# Side-chain swaps in a nanobody modelled against protein-L-isoaspartate O-methyltransferase

An aspartate on a helix stands out as the only acidic residue of the site examined here, among nonpolar, aromatic and basic neighbours. It belongs to the target, protein-L-isoaspartate O-methyltransferase from the Bacteroidota/Chlorobiota group, against which a series of nanobody variants is ranked. All interfaces are computer models, and all effects on binding are predicted from them rather than measured.

Target sequence: MARERQEMVVELKRYGISNARVLDAFLTVRRHLFVDAQSRPYAYSDNAMPIGFGQTISQPYTVAYMTSLLVERVPSGKVLEIGTGSGYQAAILAELGYRVYTIERIAGLYAAAGRVLDALGLPVHPRLGDGTLGWPEEAPFDGIIVTAAAPREPHTLMSQLAEGGVLVVPIGDLGSQQMTVIRRRGERFEHEIFHNFAFVPLCGREGWADNNE

Starting nanobody: EVQLVESGGGLVKPGGSLRLSCAASGFTFSGYRMAWFRQAPGKEREFVSAINQFGFTEYADSVKGRFTISRDNAKNSLYLQMNSLRAEDTAVYYCAAVMIFGLSKLSPESFDYWGQGTLVTVSS

Computed backbone of the complex, before any changes:
Amino acid sequence: MARERQEMVVELKRYGISNARVLDAFLTVRRHLFVDAQSRPYAYSDNAMPIGFGQTISQPYTVAYMTSLLVERVPSGKVLEIGTGSGYQAAILAELGYRVYTIERIAGLYAAAGRVLDALGLPVHPRLGDGTLGWPEEAPFDGIIVTAAAPREPHTLMSQLAEGGVLVVPIGDLGSQQMTVIRRRGERFEHEIFHNFAFVPLCGREGWADNNE
Amino acid sequence: EVQLVESGGGLVKPGGSLRLSCAASGFTFSGYRMAWFRQAPGKEREFVSAINQFGFTEYADSVKGRFTISRDNAKNSLYLQMNSLRAEDTAVYYCAAVMIFGLSKLSPESFDYWGQGTLVTVSS
Repeated sequence: MARERQEMVVELKRYGISNARVLDAFLTVRRHLFVDAQSRPYAYSDNAMPIGFGQTISQPYTVAYMTSLLVERVPSGKVLEIGTGSGYQAAILAELGYRVYTIERIAGLYAAAGRVLDALGLPVHPRLGDGTLGWPEEAPFDGIIVTAAAPREPHTLMSQLAEGGVLVVPIGDLGSQQMTVIRRRGERFEHEIFHNFAFVPLCGREGWADNNE
Repeated sequence: EVQLVESGGGLVKPGGSLRLSCAASGFTFSGYRMAWFRQAPGKEREFVSAINQFGFTEYADSVKGRFTISRDNAKNSLYLQMNSLRAEDTAVYYCAAVMIFGLSKLSPESFDYWGQGTLVTVSS
């Protein structure tokens, strides 16, 4: 599958992903190991794919875009991911050398991601729980990445940013979300608004209600 | 506050058996990789055995086939069954914990929490 992975990186470049560290991480991390056997032939196509429990592994482009926003603003440090999912985003962050913390609310996904990450020797600090509440015991974070649609500005996560840290989050209704970067500057938060995306809902006490559909 | 408390050490004859226990508190036990380390007099602390969050085990070559690590998440407890004990197994045995997936190096610096140790002496 190395050729398919190389072709994926070529397509990411064509779509505008230019950060060499990010492209190298995408070339190194074996995405096909984060999907089931039936999905493996399609792992390197630029598609979101089902991973069970009503969840998806995000398109390679979406992961690369969000990762680039983070890397370009916070090149190293401690990073929190909300929504472990398949574990692929966490693996990319670990490959980039971040100290990775990741939260998953769905026990089945937590276990599946853990098995892949453990087999690959890609170190991440996992938690099974409500990601909308962040991880106050390990705060502050230099970066926070939210891989699910947030209904509103996530103030609890923002409060857990270190000085100069950034939060990368898609915010909006369930039909479309704007990719948003929020940076902590002393007592203020600066916002940058980017492209619209479509994500699964961020469920939890400070997110969408969990109704399985 | 995190606490790990070992017990079950003691004096045993060569060829004998002991079972060590480690009672954990102050964290969600099932989310942690657990390990046993040991330190003999004048030596560095060395890896003995580990068990991850999903029950997969690893053993140092020197103890394979003689020692069995296990965990009981309902009781927040880690165990080490030690059979066919030898003089070279004499050491203080330490329980250790870290909340991590993908740990590639089983060395003392990879673990965040430690117990106080329990002494195992194998002697005639």

Numbering runs sequentially along each chain and follows no antibody scheme. In the starting model, that aspartate, target D118, forms a salt bridge with binder R33 in CDR1 and hydrogen bonds with binder N52 in CDR2 and the backbone of G102 in CDR3. Binder F54, M99, I100 and F101 rest against the surface nearby. Each mutant is compared with the parent sequence, meaning the best design up to that point.

## 1. F56D

Binder F56, in CDR2, has no consistent partner on the target and is swapped for aspartate. By the model, the mutant is more likely to bind, and it becomes the parent sequence. D56 makes no persistent contact in this model either, so the contacts do not explain the gain.

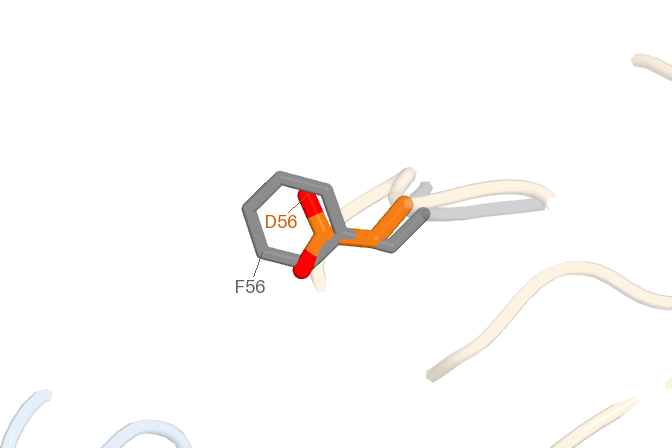
The F56D swap, with the old side chain in gray and the new one in orange; target residues, blue in the close-ups, are here too distant to be drawn. In every panel, a dashed line is a polar contact in that particular model; some don't hold up in repeat predictions, and the text doesn't count them.

## 2. F101Y

Tyrosine adds a hydroxyl to binder F101 in CDR3, which lies against target Y110, G114, L117 and P126 and shares a backbone hydrogen bond with V124. The model finds this mutant far less likely to bind, and F101 stays. No reliable binding geometry emerges. The ring probably occupies a snug, mostly nonpolar hollow, where a hydroxyl would lack either room or a hydrogen-bond partner.

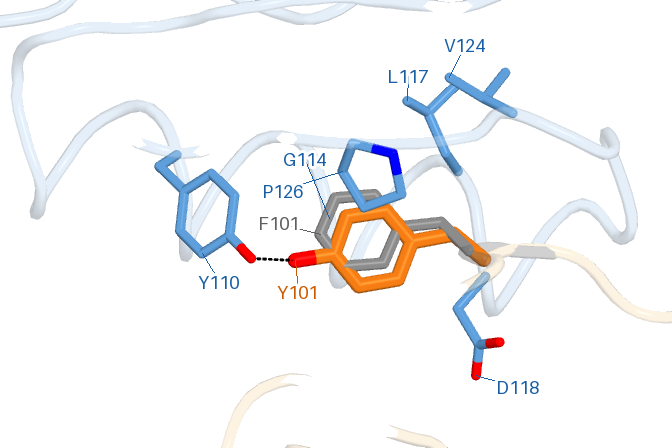
The F101Y swap among target Y110, G114, L117, D118, V124 and P126.

## 3. G102Y

Binder G102, the CDR3 residue whose backbone bonds to target D118, is swapped for tyrosine. Binding becomes far less likely by the model, so the parent sequence is unchanged. The nanobody cannot be placed with any certainty. Glycine lets a loop approach a surface closely, and a large ring may obstruct that approach.

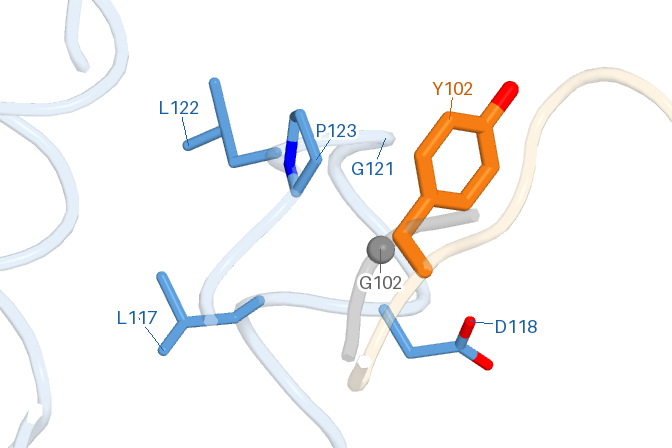
The G102Y swap beside target L117, D118, G121, L122 and P123.

## 4. G102T

Threonine, small and branched, takes the place of binder G102 at its backbone contact with target D118. This mutant is also far less likely to bind, by the model, and is set aside. Its position on the target is unresolved. Since a modest side chain fares poorly as well, the position may have almost no spare room, or may need a backbone conformation that only glycine adopts easily.

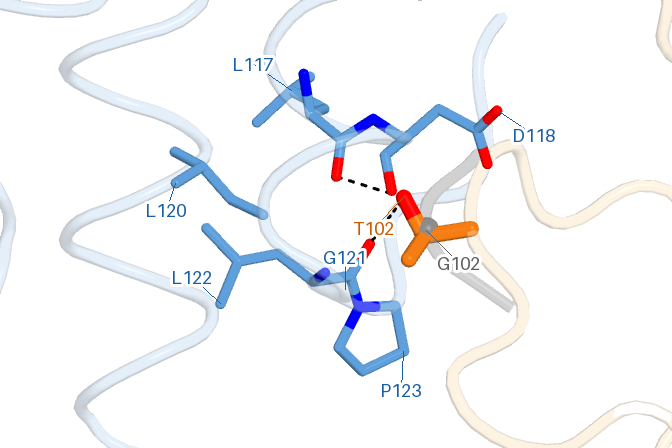
The G102T swap with target L117, D118 and L120 through P123.

## 5. G102R

A swap to arginine puts a flexible, positive side chain on binder G102, whose backbone meets the negative target D118. According to the model, the mutant is far less likely to bind, and glycine is retained. There is no trustworthy complex in which to look for a salt bridge. Aromatic, small polar and charged replacements all give the same result, which suggests that the absence of a side chain is what matters.

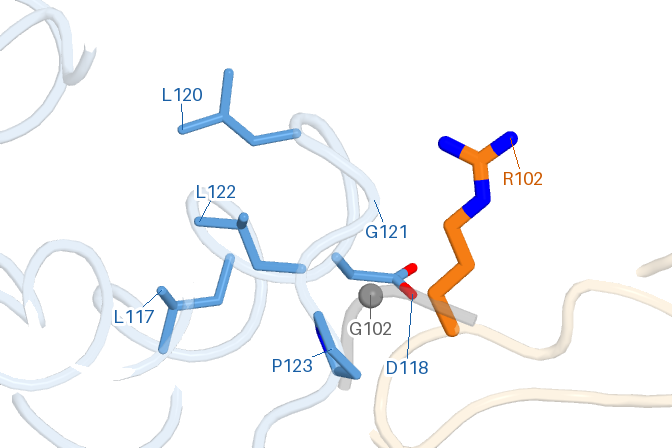
The G102R swap near target L117, D118 and L120 through P123.

## 6. F54E

Binder F54 in CDR2 covers A111, G114 and R115 on the target helix and is swapped for glutamate. The result is far less likely to bind, by the model, and the parent sequence stands. The prediction settles on no dependable arrangement. Although target R115 offers an opposite charge, the alanine and glycine present a nonpolar face, and burying a carboxylate there is probably costly.

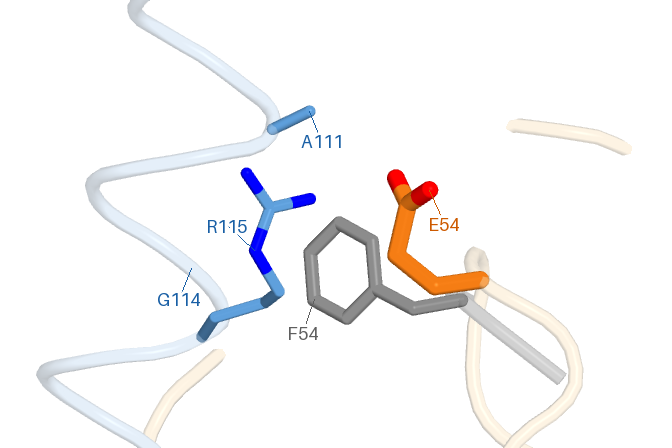
The F54E swap facing target A111, G114 and R115.

## 7. M99L

Leucine replaces binder M99, a CDR3 residue that touches target P126 and W135 in the parent sequence. The model rates the mutant about as likely to bind as its parent, and methionine is kept. L99 still meets P126 but no longer reaches W135. A nonpolar side chain of similar size therefore seems adequate, even without the tryptophan contact.

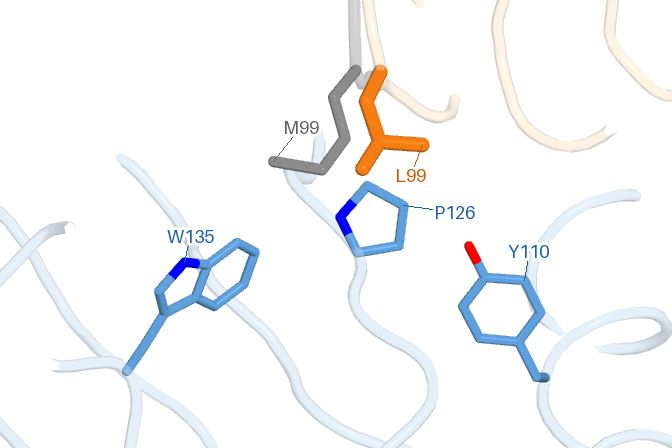
The M99L swap with target Y110, P126 and W135.

## 8. I100S

Binder I100 in CDR3, which leans on P123 in a target loop, is swapped for serine. By the model, binding is far less likely, so isoleucine remains. The mutant's placement is too uncertain for contacts to be read. Serine is shorter and polar, and it presumably gives up the hydrophobic cover that isoleucine provides for the proline ring.

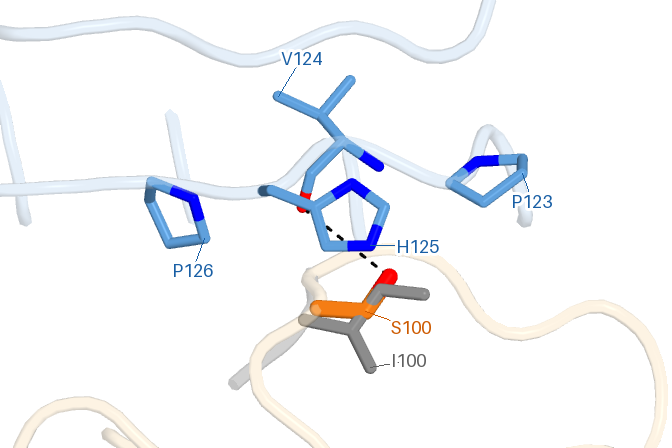
The I100S swap alongside target P123, V124, H125 and P126.

## 9. M99Y

This swap puts tyrosine in place of binder M99, next to target P126 and W135. The mutant is far less likely to bind, in the model's estimate, and is not kept. No credible docked structure results. Given that leucine is tolerated, the likely difficulty is a bulky, rigid ring with a polar tip in a space suited to a smaller nonpolar chain.

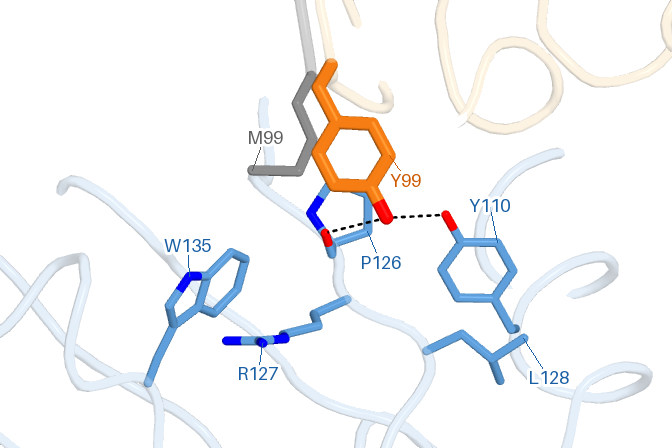
The M99Y swap among target Y110, P126, R127, L128 and W135.

## 10. F54L

Binder F54, lying over target A111, G114 and R115, is swapped for leucine. The model makes this mutant far more likely to bind, and L54 joins D56 in the parent sequence. Leucine keeps those helix contacts and adds target Y110, while binder G102 gains a backbone-to-backbone hydrogen bond with target L122. Unlike glutamate, leucine preserves the nonpolar character of the position, and its smaller bulk may let the nanobody seat more closely than phenylalanine allows.

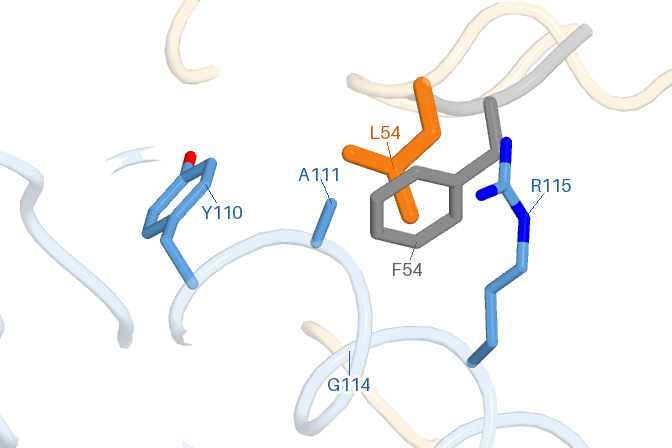
The F54L swap facing target Y110, A111, G114 and R115.

## 11. L54V

Valine shortens binder L54, which contacts target Y110, A111, G114 and R115. This mutant is less likely to bind, by the model, so leucine stays. V54 keeps the other partners but loses G114, and binder F101 picks up a packing contact with target V124. A glycine leaves a shallow dip in a helix surface, and valine appears too short to fill it.

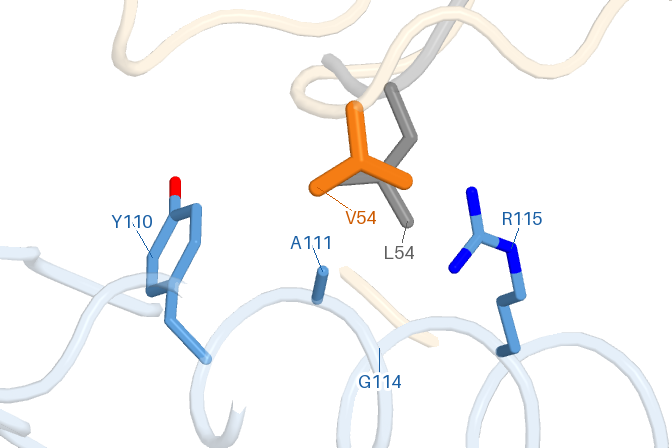
The L54V swap with target Y110, A111, G114 and R115.

## 12. G31E

Binder G31 in CDR1 only grazes target Y110 and is swapped for glutamate. Binding is more likely by the model, and E31 enters the parent sequence alongside L54 and D56. The new side chain forms a salt bridge with R127 on a target strand. The gain plausibly comes from adding a complementary charge at a position that had little contact to lose.

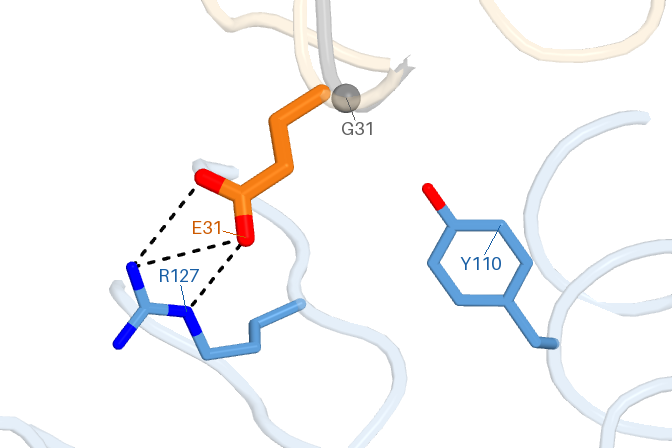
The G31E swap near target Y110 and R127.

## 13. D56I

In the current parent sequence, binder D56 forms a salt bridge with target R115, and here it is swapped for isoleucine. The model judges the mutant far less likely to bind, and aspartate is retained. The nanobody moves on the target, I56 touches target Q38 instead, and binder G102 loses its backbone bond to target L122. The charge pair probably helps hold the nanobody's orientation. Aspartate outranks both phenylalanine and isoleucine here, although the bridge is not evident in the model where D56 first appears.

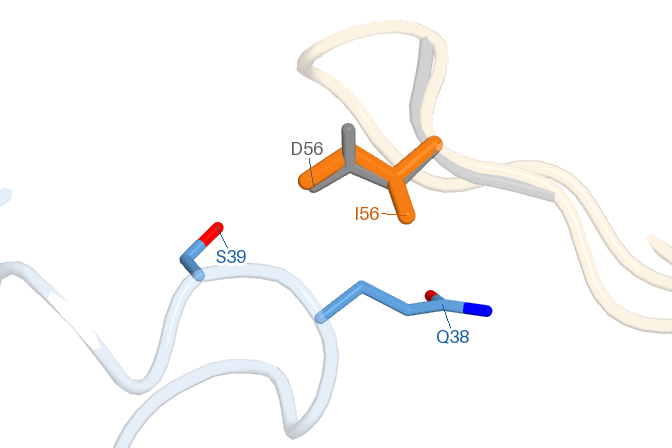
The D56I swap beside target Q38 and S39, with the old binder superimposed on the new pose.

## 14. S104I

Isoleucine replaces binder S104, a CDR3 residue in only glancing contact with target G121. By the model, the mutant is less likely to bind, leaving the parent sequence as it is. I104 rests against target P123, but binder D56 now lies near target D118, another negative charge. That repulsion may outweigh the added hydrophobic contact.

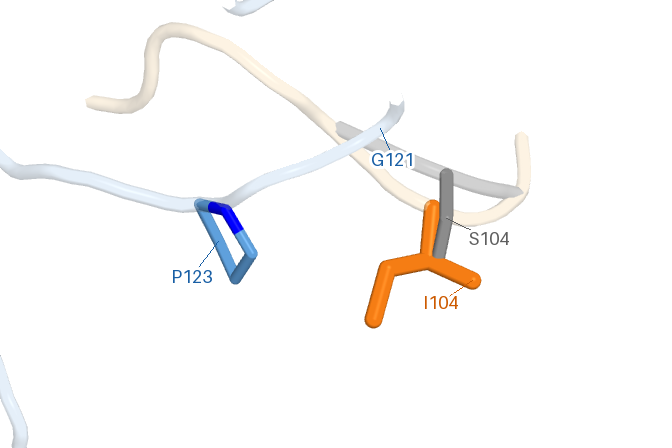
The S104I swap with target G121 and P123.

## 15. M99Q

Binder M99, which now sits against target H125 and W135, is swapped for glutamine, a polar residue of similar length. The mutant comes out less likely to bind in the model, and methionine stays. Q99 still touches W135, bonds through its backbone to H125, and forms a hydrogen bond with the backbone of target P126. Binder D56 again approaches the similarly charged target D118. The new bonds may not repay that repulsion and the cost of stripping water from an amide.

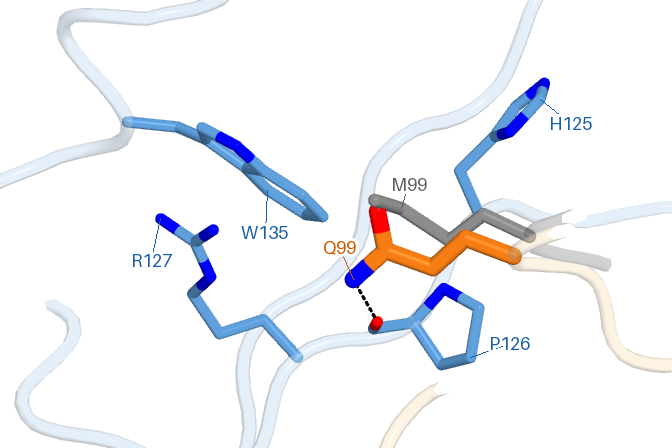
The M99Q swap among target H125, P126, R127 and W135.

## The resulting design and the target's preferences

The top-ranked design combines G31E, F54L and F56D. By the model, it is far more likely to bind than the starting nanobody, and its interface is predicted with confidence.

Final sequence: EVQLVESGGGLVKPGGSLRLSCAASGFTFSEYRMAWFRQAPGKEREFVSAINQLGDTEYADSVKGRFTISRDNAKNSLYLQMNSLRAEDTAVYYCAAVMIFGLSKLSPESFDYWGQGTLVTVSS

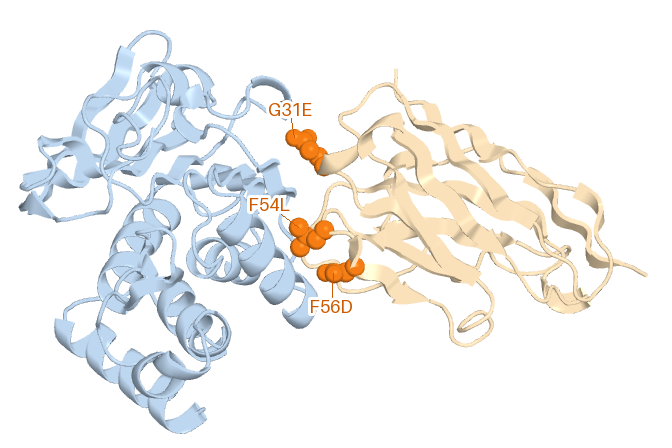
The whole final complex, with the target in pale blue, the binder in pale orange and the side chains changed by G31E, F54L and F56D as orange spheres.

The predictions favor a binder that lays a nonpolar CDR3 across this site. Binder F101 sits among target Y110, G114, L117 and P126 and pairs its backbone with V124, while binder I100 covers target P123 and H125. Binder position 99 suits methionine or leucine, and position 102 favors glycine, whose backbone bonds to target D118 and L122. In CDR2, leucine at position 54 fits the target helix best of the residues tried.

Around this core, the models favor complementary charges, with binder E31 facing target R127 and binder D56 facing target R115. Binder R33 and N52 engage target D118, although no swap tests their contribution.

The predictions argue against a side chain at binder position 102, a hydroxyl on the ring at 101, and polar replacements at 54, 99 or 100. They also disfavor an aromatic ring at 54 or 99, a side chain as short as valine at 54, and the hydrophobic residues tried at 56 and 104. An added contact is no guarantee of a predicted gain, particularly when it comes with an acidic binder residue drawn close to target D118.